Target: single-stranded DNA-binding protein, from bacteria (possibly one domain of it), numbered along the chain shown: MRGVNKVILVGSLGANPQSKNFPNGGSYAQFSIATSERWQDQRSGEWRENTEWHRIVAYGRLGEIALQYLTKGAKVYIEGSLHTRKWTDEKRIERYVTEVKVIQMQRLDTQPIANPV
Starting binder, a nanobody, numbered the same way: QVQLQESGGGLVQAGGSLRLSCAASGRTSEIISMGWFRQAPGKEREFVATIFRKGNLRYYTDSVKGRFTISRDNAKNTVYLQMNSLKPDDTAVYYCAASLKLYFNVDLEGAYGYWGQGTQVTVSS

Computed backbone of the complex, before any changes:
């Protein structure tokens, strides 16, 4: 049948979103979010933490809003899908990167004081 | 809380123009976006346009692009919808909506927590 390609993430931005260009014009937003798990090691009693970084791309309106309103440290809820793209590195070797394409997104933390118009 | 009051509706002939206004009061400094939805008889309420406080971010549903323009006057806490080249299909109750939260899917009703009571726009042939 068709299968399911769905990603759900809640995490924080590691840096401000970056505007990127398509080869034939237009632009999109790219950023990374961190998700973390924390647990207490049962043998040692020490707290442990693991952080995963997720590469996010947002197209169209979603990207435009992200570039204007998201900053480093913002906490977001994301629904999206996995997409793998090919790129060529500086040594002319083809590489693959998996990104989460945003379908739906919401900022979860309180925004800073709004700017005047 | 936020209160929204629409005005400017009425009866107009096809090809004509109207300007809707939505005055906001209350916690207006916290508003992130304001927009317009409309509901024709027997249909679901649909997105028309929205404007964000920051940046030049304005979004329209496809059927009104080029004919409708959303704008804001921050000093009056008022958002306007200029409707030109009106068609009978534009007949609906128009609702103003506002959000104090940052939702990225601007065409969904759930993105807006505050709503006006609506103003009727009727476009005759």

Structures and outcomes alike are computed: the complexes are predicted and then judged at the binding interface, and nothing here is measured.

## Round 1: Gly55Tyr + Asn105Met

Suppose we worry that Gly55Tyr + Asn105Met might wreck binding. Should we?

Result: Yes, binding is predicted to worsen by a wide margin, so the starting design remains the template. In the template, Asn105 in CDR3 uses its side chain to hydrogen-bond the target's backbone at Ile103 and Met105, and it also touches Gln104. Gly55 in CDR2 makes only marginal contact with Gln68. With both substitutions, the model no longer places either residue reliably. Methionine's side chain cannot replace those hydrogen bonds, which may contribute, but the pair does not separate the two effects.

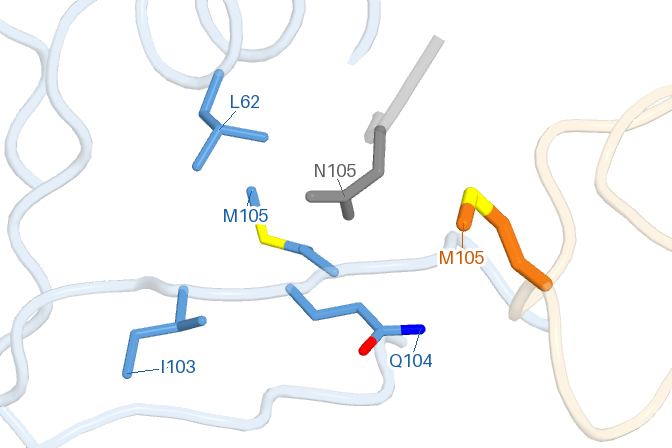
Asn105Met laid onto the earlier design's pose, with the old side chain in gray, the new one in orange and the target's Leu62, Ile103, Gln104 and Met105 in blue. These views use one predicted model apiece and draw its polar contacts as dashes; the text goes by what most predictions agree on, which may be fewer bonds.

## Round 2: Phe52Ile + Tyr59Gln

Now Phe52Ile + Tyr59Gln, both in CDR2: good idea or bad idea for binding?

Result: Bad idea; predicted affinity drops sharply, and the template stays. Ile52 still packs against the target's Ile65 and Tyr69, as Phe52 does. Tyr59 packs on Arg61 and Ile65 and hydrogen-bonds Glu64. Gln59 keeps the Glu64 bond and adds one to Arg61, but loses Ile65. A likely factor is that glutamine lacks tyrosine's aromatic surface, though Phe52Ile may share the blame.

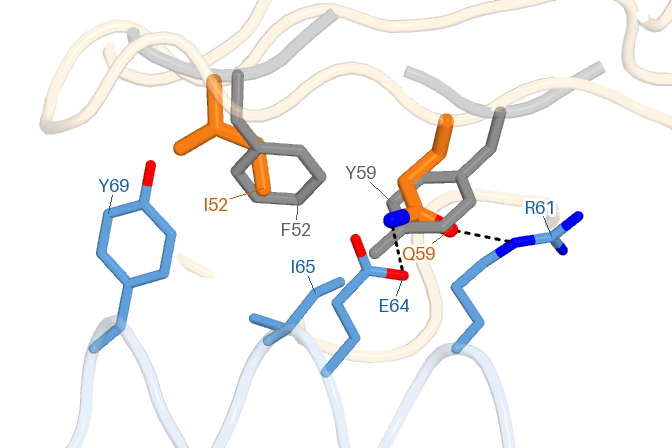
Tyr59Gln and Phe52Ile beside the target's Arg61, Glu64, Ile65 and Tyr69.

## Round 3: Phe52Ile + Tyr103Ala

Could Phe52Ile + Tyr103Ala weaken the interaction with the target?

Result: Yes, it likely weakens it, and the template is unchanged. Ile52 again keeps the contacts with Ile65 and Tyr69. In CDR3, Tyr103 packs on the target's Gln106; Ala103 loses that contact and only grazes Ile65. A new salt bridge between the binder's Asp107 and the target's Arg61 does not rescue the prediction. Alanine's small side chain probably leaves too little surface here, but the paired change prevents a firm verdict.

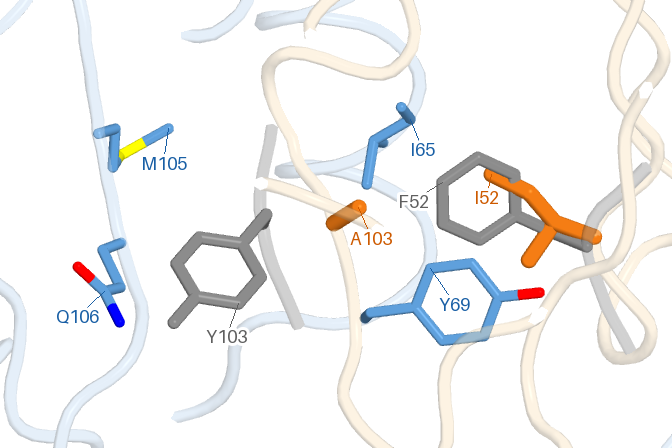
Phe52Ile and Tyr103Ala beside the target's Ile65, Tyr69, Met105 and Gln106.

## Round 4: Phe52Leu + Tyr103Phe

Let us take the same two positions with different residues: does Phe52Leu + Tyr103Phe make the binder stick better to the target?

Result: Yes, it is predicted to improve binding, and this variant becomes the template. Leu52 still packs on Ile65 and Tyr69, and Phe103 still packs on Gln106. Elsewhere, Lys54 gains contact with Gln68, Phe104 with Arg107 and Val106 with Ile65, while Leu57 loses Glu64 and Phe104 loses Leu62. The direct contacts of the two new residues look unchanged, so they do not explain the gain or show which substitution matters more.

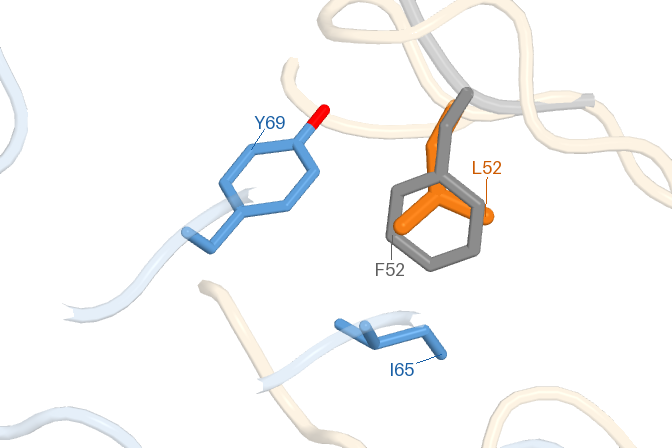
Phe52Leu beside the target's Ile65 and Tyr69.

## Round 5: Phe104Ile

True or false: the Phe104Ile variant outperforms the template in binding the target.

Result: False; it is predicted to underperform, so the template keeps Phe104. This CDR3 residue reaches the target's Ile65, Ala66, Leu70, Met105, Gln106 and Arg107. Ile104 retains Ile65 and Met105 and picks up Leu62, but loses the other four. The backbone pairing with Met105 survives, while the salt bridge from Asp107 to Arg61 disappears. The smaller, non-aromatic side chain probably covers less of this largely nonpolar patch.

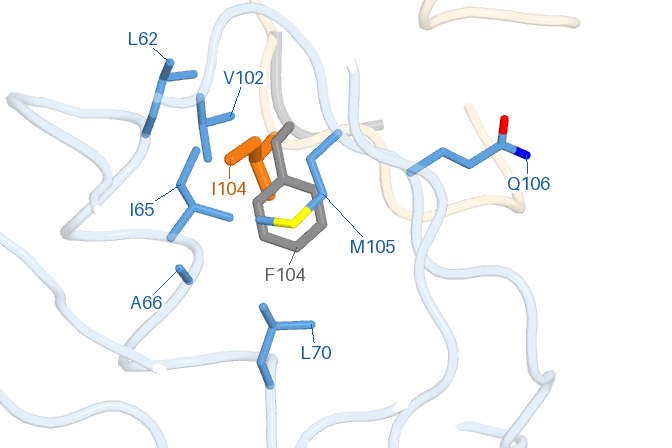
Phe104Ile beside the target's Leu62, Ile65, Ala66, Leu70, Val102, Met105 and Gln106.

## Round 6: Leu102Thr + Phe104Arg

Can we tell whether Leu102Thr + Phe104Arg damages the interface?

Result: Yes, binding likely suffers, and the predicted loss is large; the template stands. Both positions lie in CDR3. Leu102 packs on the target's Tyr69 and Arg107 and pairs with Arg107 through the backbone, while Phe104 covers the patch we have just met. In the variant, neither new residue has a dependable predicted placement. A charged arginine is probably a poor substitute for phenylalanine among nonpolar neighbors, but Leu102Thr could also contribute.

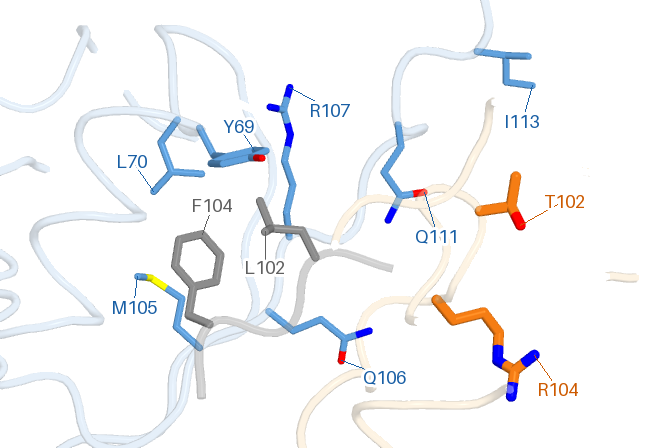
Phe104Arg and Leu102Thr laid onto the earlier design's pose, beside the target's Tyr69, Leu70, Met105, Gln106, Arg107, Gln111 and Ile113.

## Round 7: Leu100Asp + Phe104Tyr

Should Leu100Asp + Phe104Tyr worry us?

Result: Yes, binding is predicted to worsen greatly, and the template is retained. Tyr104 keeps all of Phe104's contacts and adds Tyr69. Leu100, also in CDR3, hydrogen-bonds the target's Gln111 through its backbone; Asp100 has no lasting contact. The visible loss is therefore at position 100, but that does not prove Phe104Tyr harmless. Contacts alone leave the cause open.

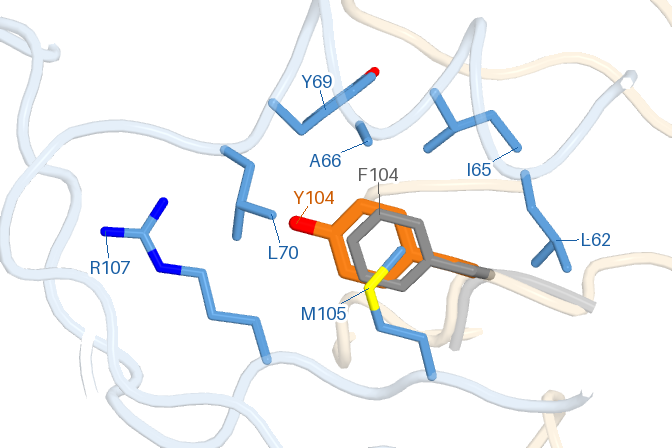
Phe104Tyr beside the target's Leu62, Ile65, Ala66, Tyr69, Leu70, Met105 and Arg107.

## Round 8: Leu102Met + Val106Ile

What about Leu102Met + Val106Ile in CDR3: good idea or bad?

Result: Good idea; predicted affinity rises, and the template now carries Met102 and Ile106. Met102 preserves the packing on Tyr69 and Arg107 and the backbone pairing with Arg107. Val106 touches the target's Ile65; Ile106 touches both Ile65 and Arg61. Phe104 also gains Tyr69. Isoleucine's slightly larger nonpolar side chain may help, although the two substitutions are not tested apart.

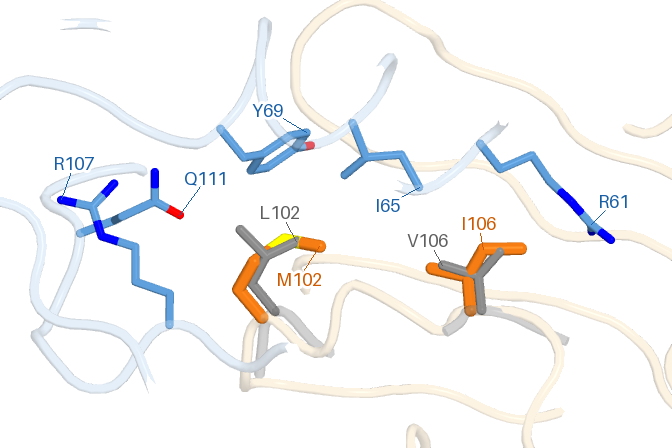
Leu102Met and Val106Ile beside the target's Arg61, Ile65, Tyr69, Arg107 and Gln111.

## Round 9: Tyr59His

Could Tyr59His, alone this time, weaken the interaction?

Result: Yes, it likely weakens it severely, and Tyr59 stays in the template. His59 still packs on the target's Arg61 and Ile65 but loses the hydrogen bond to Glu64. Nearby, Ile32 loses Tyr69, Arg53 loses a backbone hydrogen bond to Tyr69, and Lys54 loses Gln68. Tyrosine seems to matter because it combines packing with that polar contact; histidine keeps only the packing.

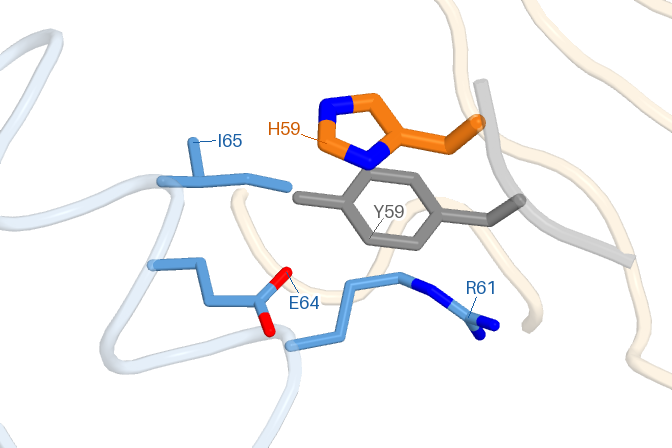
Tyr59His beside the target's Arg61, Glu64 and Ile65.

## Round 10: Phe104Leu

Back to the CDR3 phenylalanine: does Phe104Leu make the binder stick better?

Result: No, it is predicted to make binding much worse, so the template is unchanged. Leu104 holds on to Ile65, Ala66, Leu70, Met105 and Gln106, plus the backbone pairing with Met105, but loses Tyr69 and Arg107. Ile32 and Arg53 also lose their contacts with Tyr69, and Leu52 loses Ile65. As with isoleucine, the likely shortfall is aromatic surface: being nonpolar is not enough.

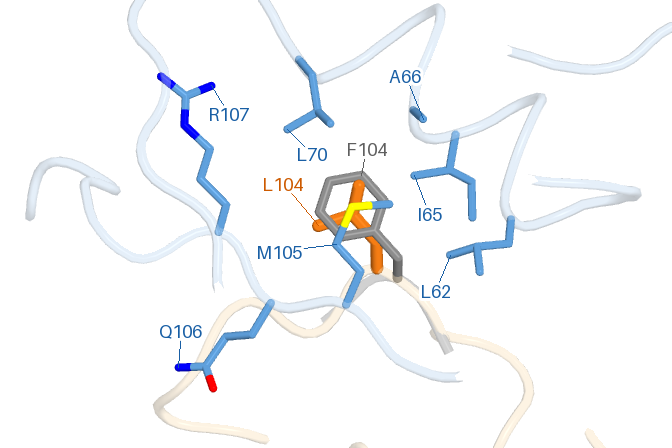
Phe104Leu beside the target's Leu62, Ile65, Ala66, Leu70, Met105, Gln106 and Arg107.

## Round 11: Phe103Gln

True or false: the Phe103Gln variant outperforms the template.

Result: False; it is predicted to underperform, and Phe103 remains. Both side chains pack on the target's Gln106, so the contacts do not account for the drop. Perhaps the polar side chain is a weaker packing partner than the aromatic ring.

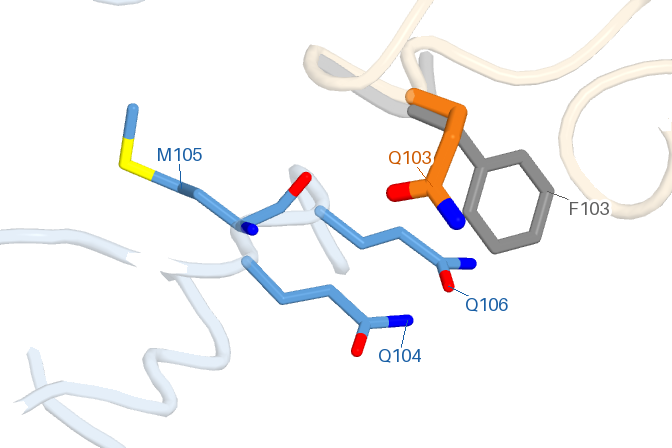
Phe103Gln beside the target's Gln104, Met105 and Gln106.

## Round 12: Ser29Ala + Ile31Arg

Does Ser29Ala + Ile31Arg, in CDR1, damage the interface?

Result: Yes, binding likely suffers, and the template stays. Neither position has a lasting target contact before or after. The one recorded loss is next door, where Ile32 no longer packs on the target's Tyr69. That hints at an indirect effect, but it cannot be assigned to either substitution.

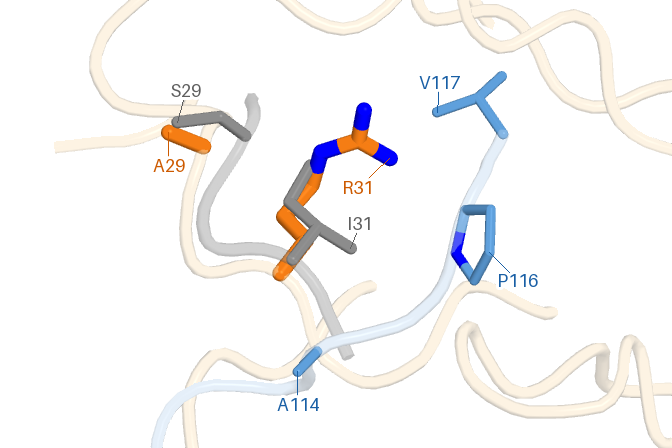
Ser29Ala and Ile31Arg beside the target's Ala114, Pro116 and Val117.

## Round 13: Met34Ser

Might Met34Ser, also in CDR1, wreck binding?

Result: No, it is predicted to leave binding about where it was; the template keeps Met34. Neither side chain has a steady contact with the target. Tyr60 gains a backbone hydrogen bond to Arg61, without a clear predicted benefit.

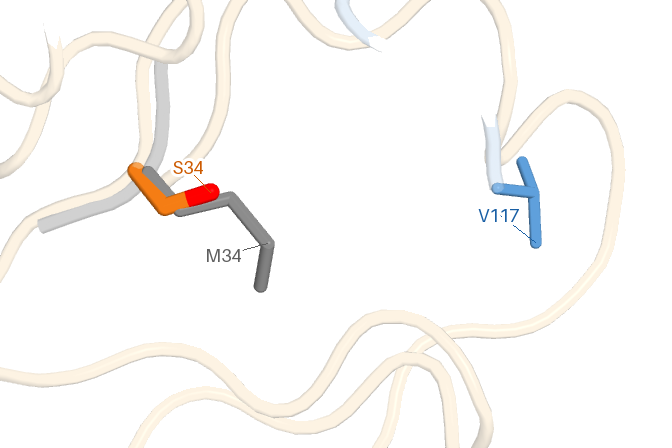
Met34Ser beside the target's Val117.

## Round 14: Ile32Phe

Is Ile32Phe, in CDR1, a good idea or a bad one?

Result: Good idea; predicted affinity rises, and Phe32 enters the template. Both residues pack on the target's Tyr69. Met102 loses its contact with Tyr69, and Phe104 loses Gln106, so the gain is not a matter of more contacts. Because this substitution stands alone, the improvement belongs to it; the aromatic ring probably suits Tyr69 better.

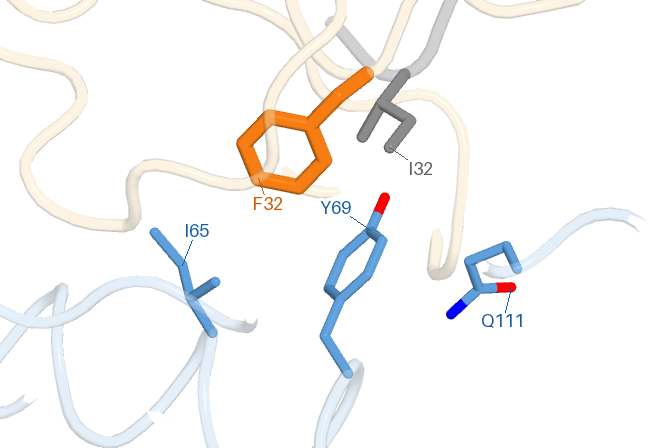
Ile32Phe beside the target's Ile65, Tyr69 and Gln111.

## Round 15: Gly55Asn + Asn105Ile

Could Gly55Asn + Asn105Ile weaken the interaction?

Result: Yes, it likely weakens it by a wide margin, and the template holds. Neither new residue is placed with confidence. Like methionine earlier, isoleucine cannot supply the side-chain hydrogen bonds that Asn105 makes to the backbone of Ile103 and Met105. Position 55 changes too, so the inference remains tentative.

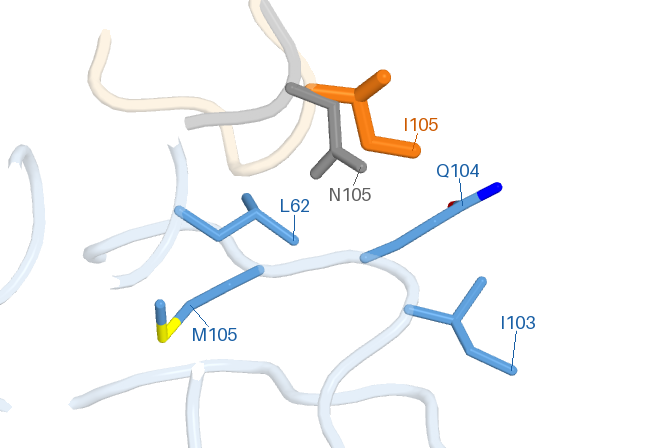
Asn105Ile laid onto the earlier design's pose, beside the target's Leu62, Ile103, Gln104 and Met105.

## Round 16: Tyr59Val + Lys101His

Does Tyr59Val + Lys101His improve the grip?

Result: No, binding is predicted to become much worse, and the template is kept. Val59 packs only on Arg61, losing Ile65 and both the packing and the hydrogen bond at Glu64. Lys54 and Leu57 also lose Gln68. At position 101 in CDR3, lysine and histidine alike make only slight contact with Gln106. Valine's small, nonpolar side chain is the likelier problem, though the pair is not separated.

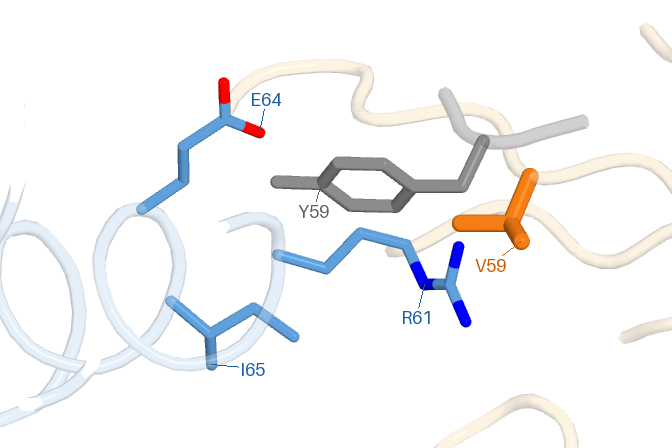
Tyr59Val beside the target's Arg61, Glu64 and Ile65.

## What this target wants from a binder

The best design overall is the template from round 14, predicted to bind far better than the start. It carries Ile32Phe, Phe52Leu, Leu102Met, Tyr103Phe and Val106Ile: QVQLQESGGGLVQAGGSLRLSCAASGRTSEIFSMGWFRQAPGKEREFVATILRKGNLRYYTDSVKGRFTISRDNAKNTVYLQMNSLKPDDTAVYYCAASLKMFFNIDLEGAYGYWGQGTQVTVSS

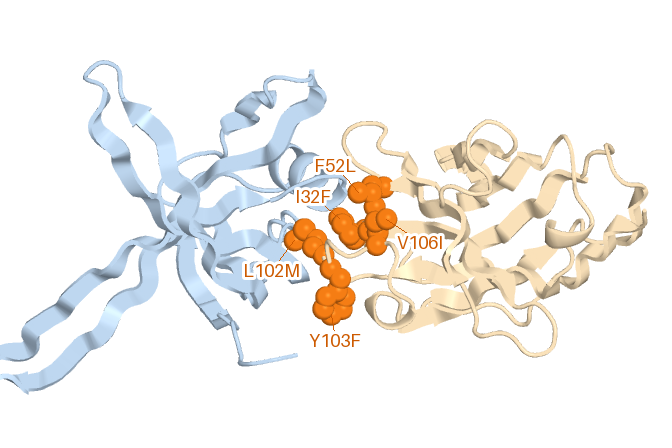
The whole final complex, with the target in pale blue, the binder in pale orange and the side chains that differ from the start as orange spheres.

The predictions favor an aromatic anchor at binder position 104, set against the target's Ile65, Ala66, Tyr69, Leu70 and Met105. Isoleucine and leucine each fall short there alone; arginine and tyrosine appear only in losing pairs, so their own effects are less certain. Position 59 favors tyrosine, which packs on Arg61 and Ile65 while hydrogen-bonding Glu64. Histidine fails alone, and glutamine and valine fail in pairs.

Position 32 favors phenylalanine against Tyr69. Position 103 favors an aromatic residue over glutamine and, less certainly, alanine. Asparagine at 105 appears worth keeping for its hydrogen bonds to the target's backbone, although both replacements are tested alongside changes at 55. Leucine at 52, methionine at 102 and isoleucine at 106 belong to winning pairs, so their separate merits remain open.

The main things to avoid are trimming the aromatic surface at 104 and giving up either role of Tyr59. Changes away from direct contact also deserve caution: the CDR1 pair at 29 and 31 is predicted to hurt, while Met34Ser makes little difference.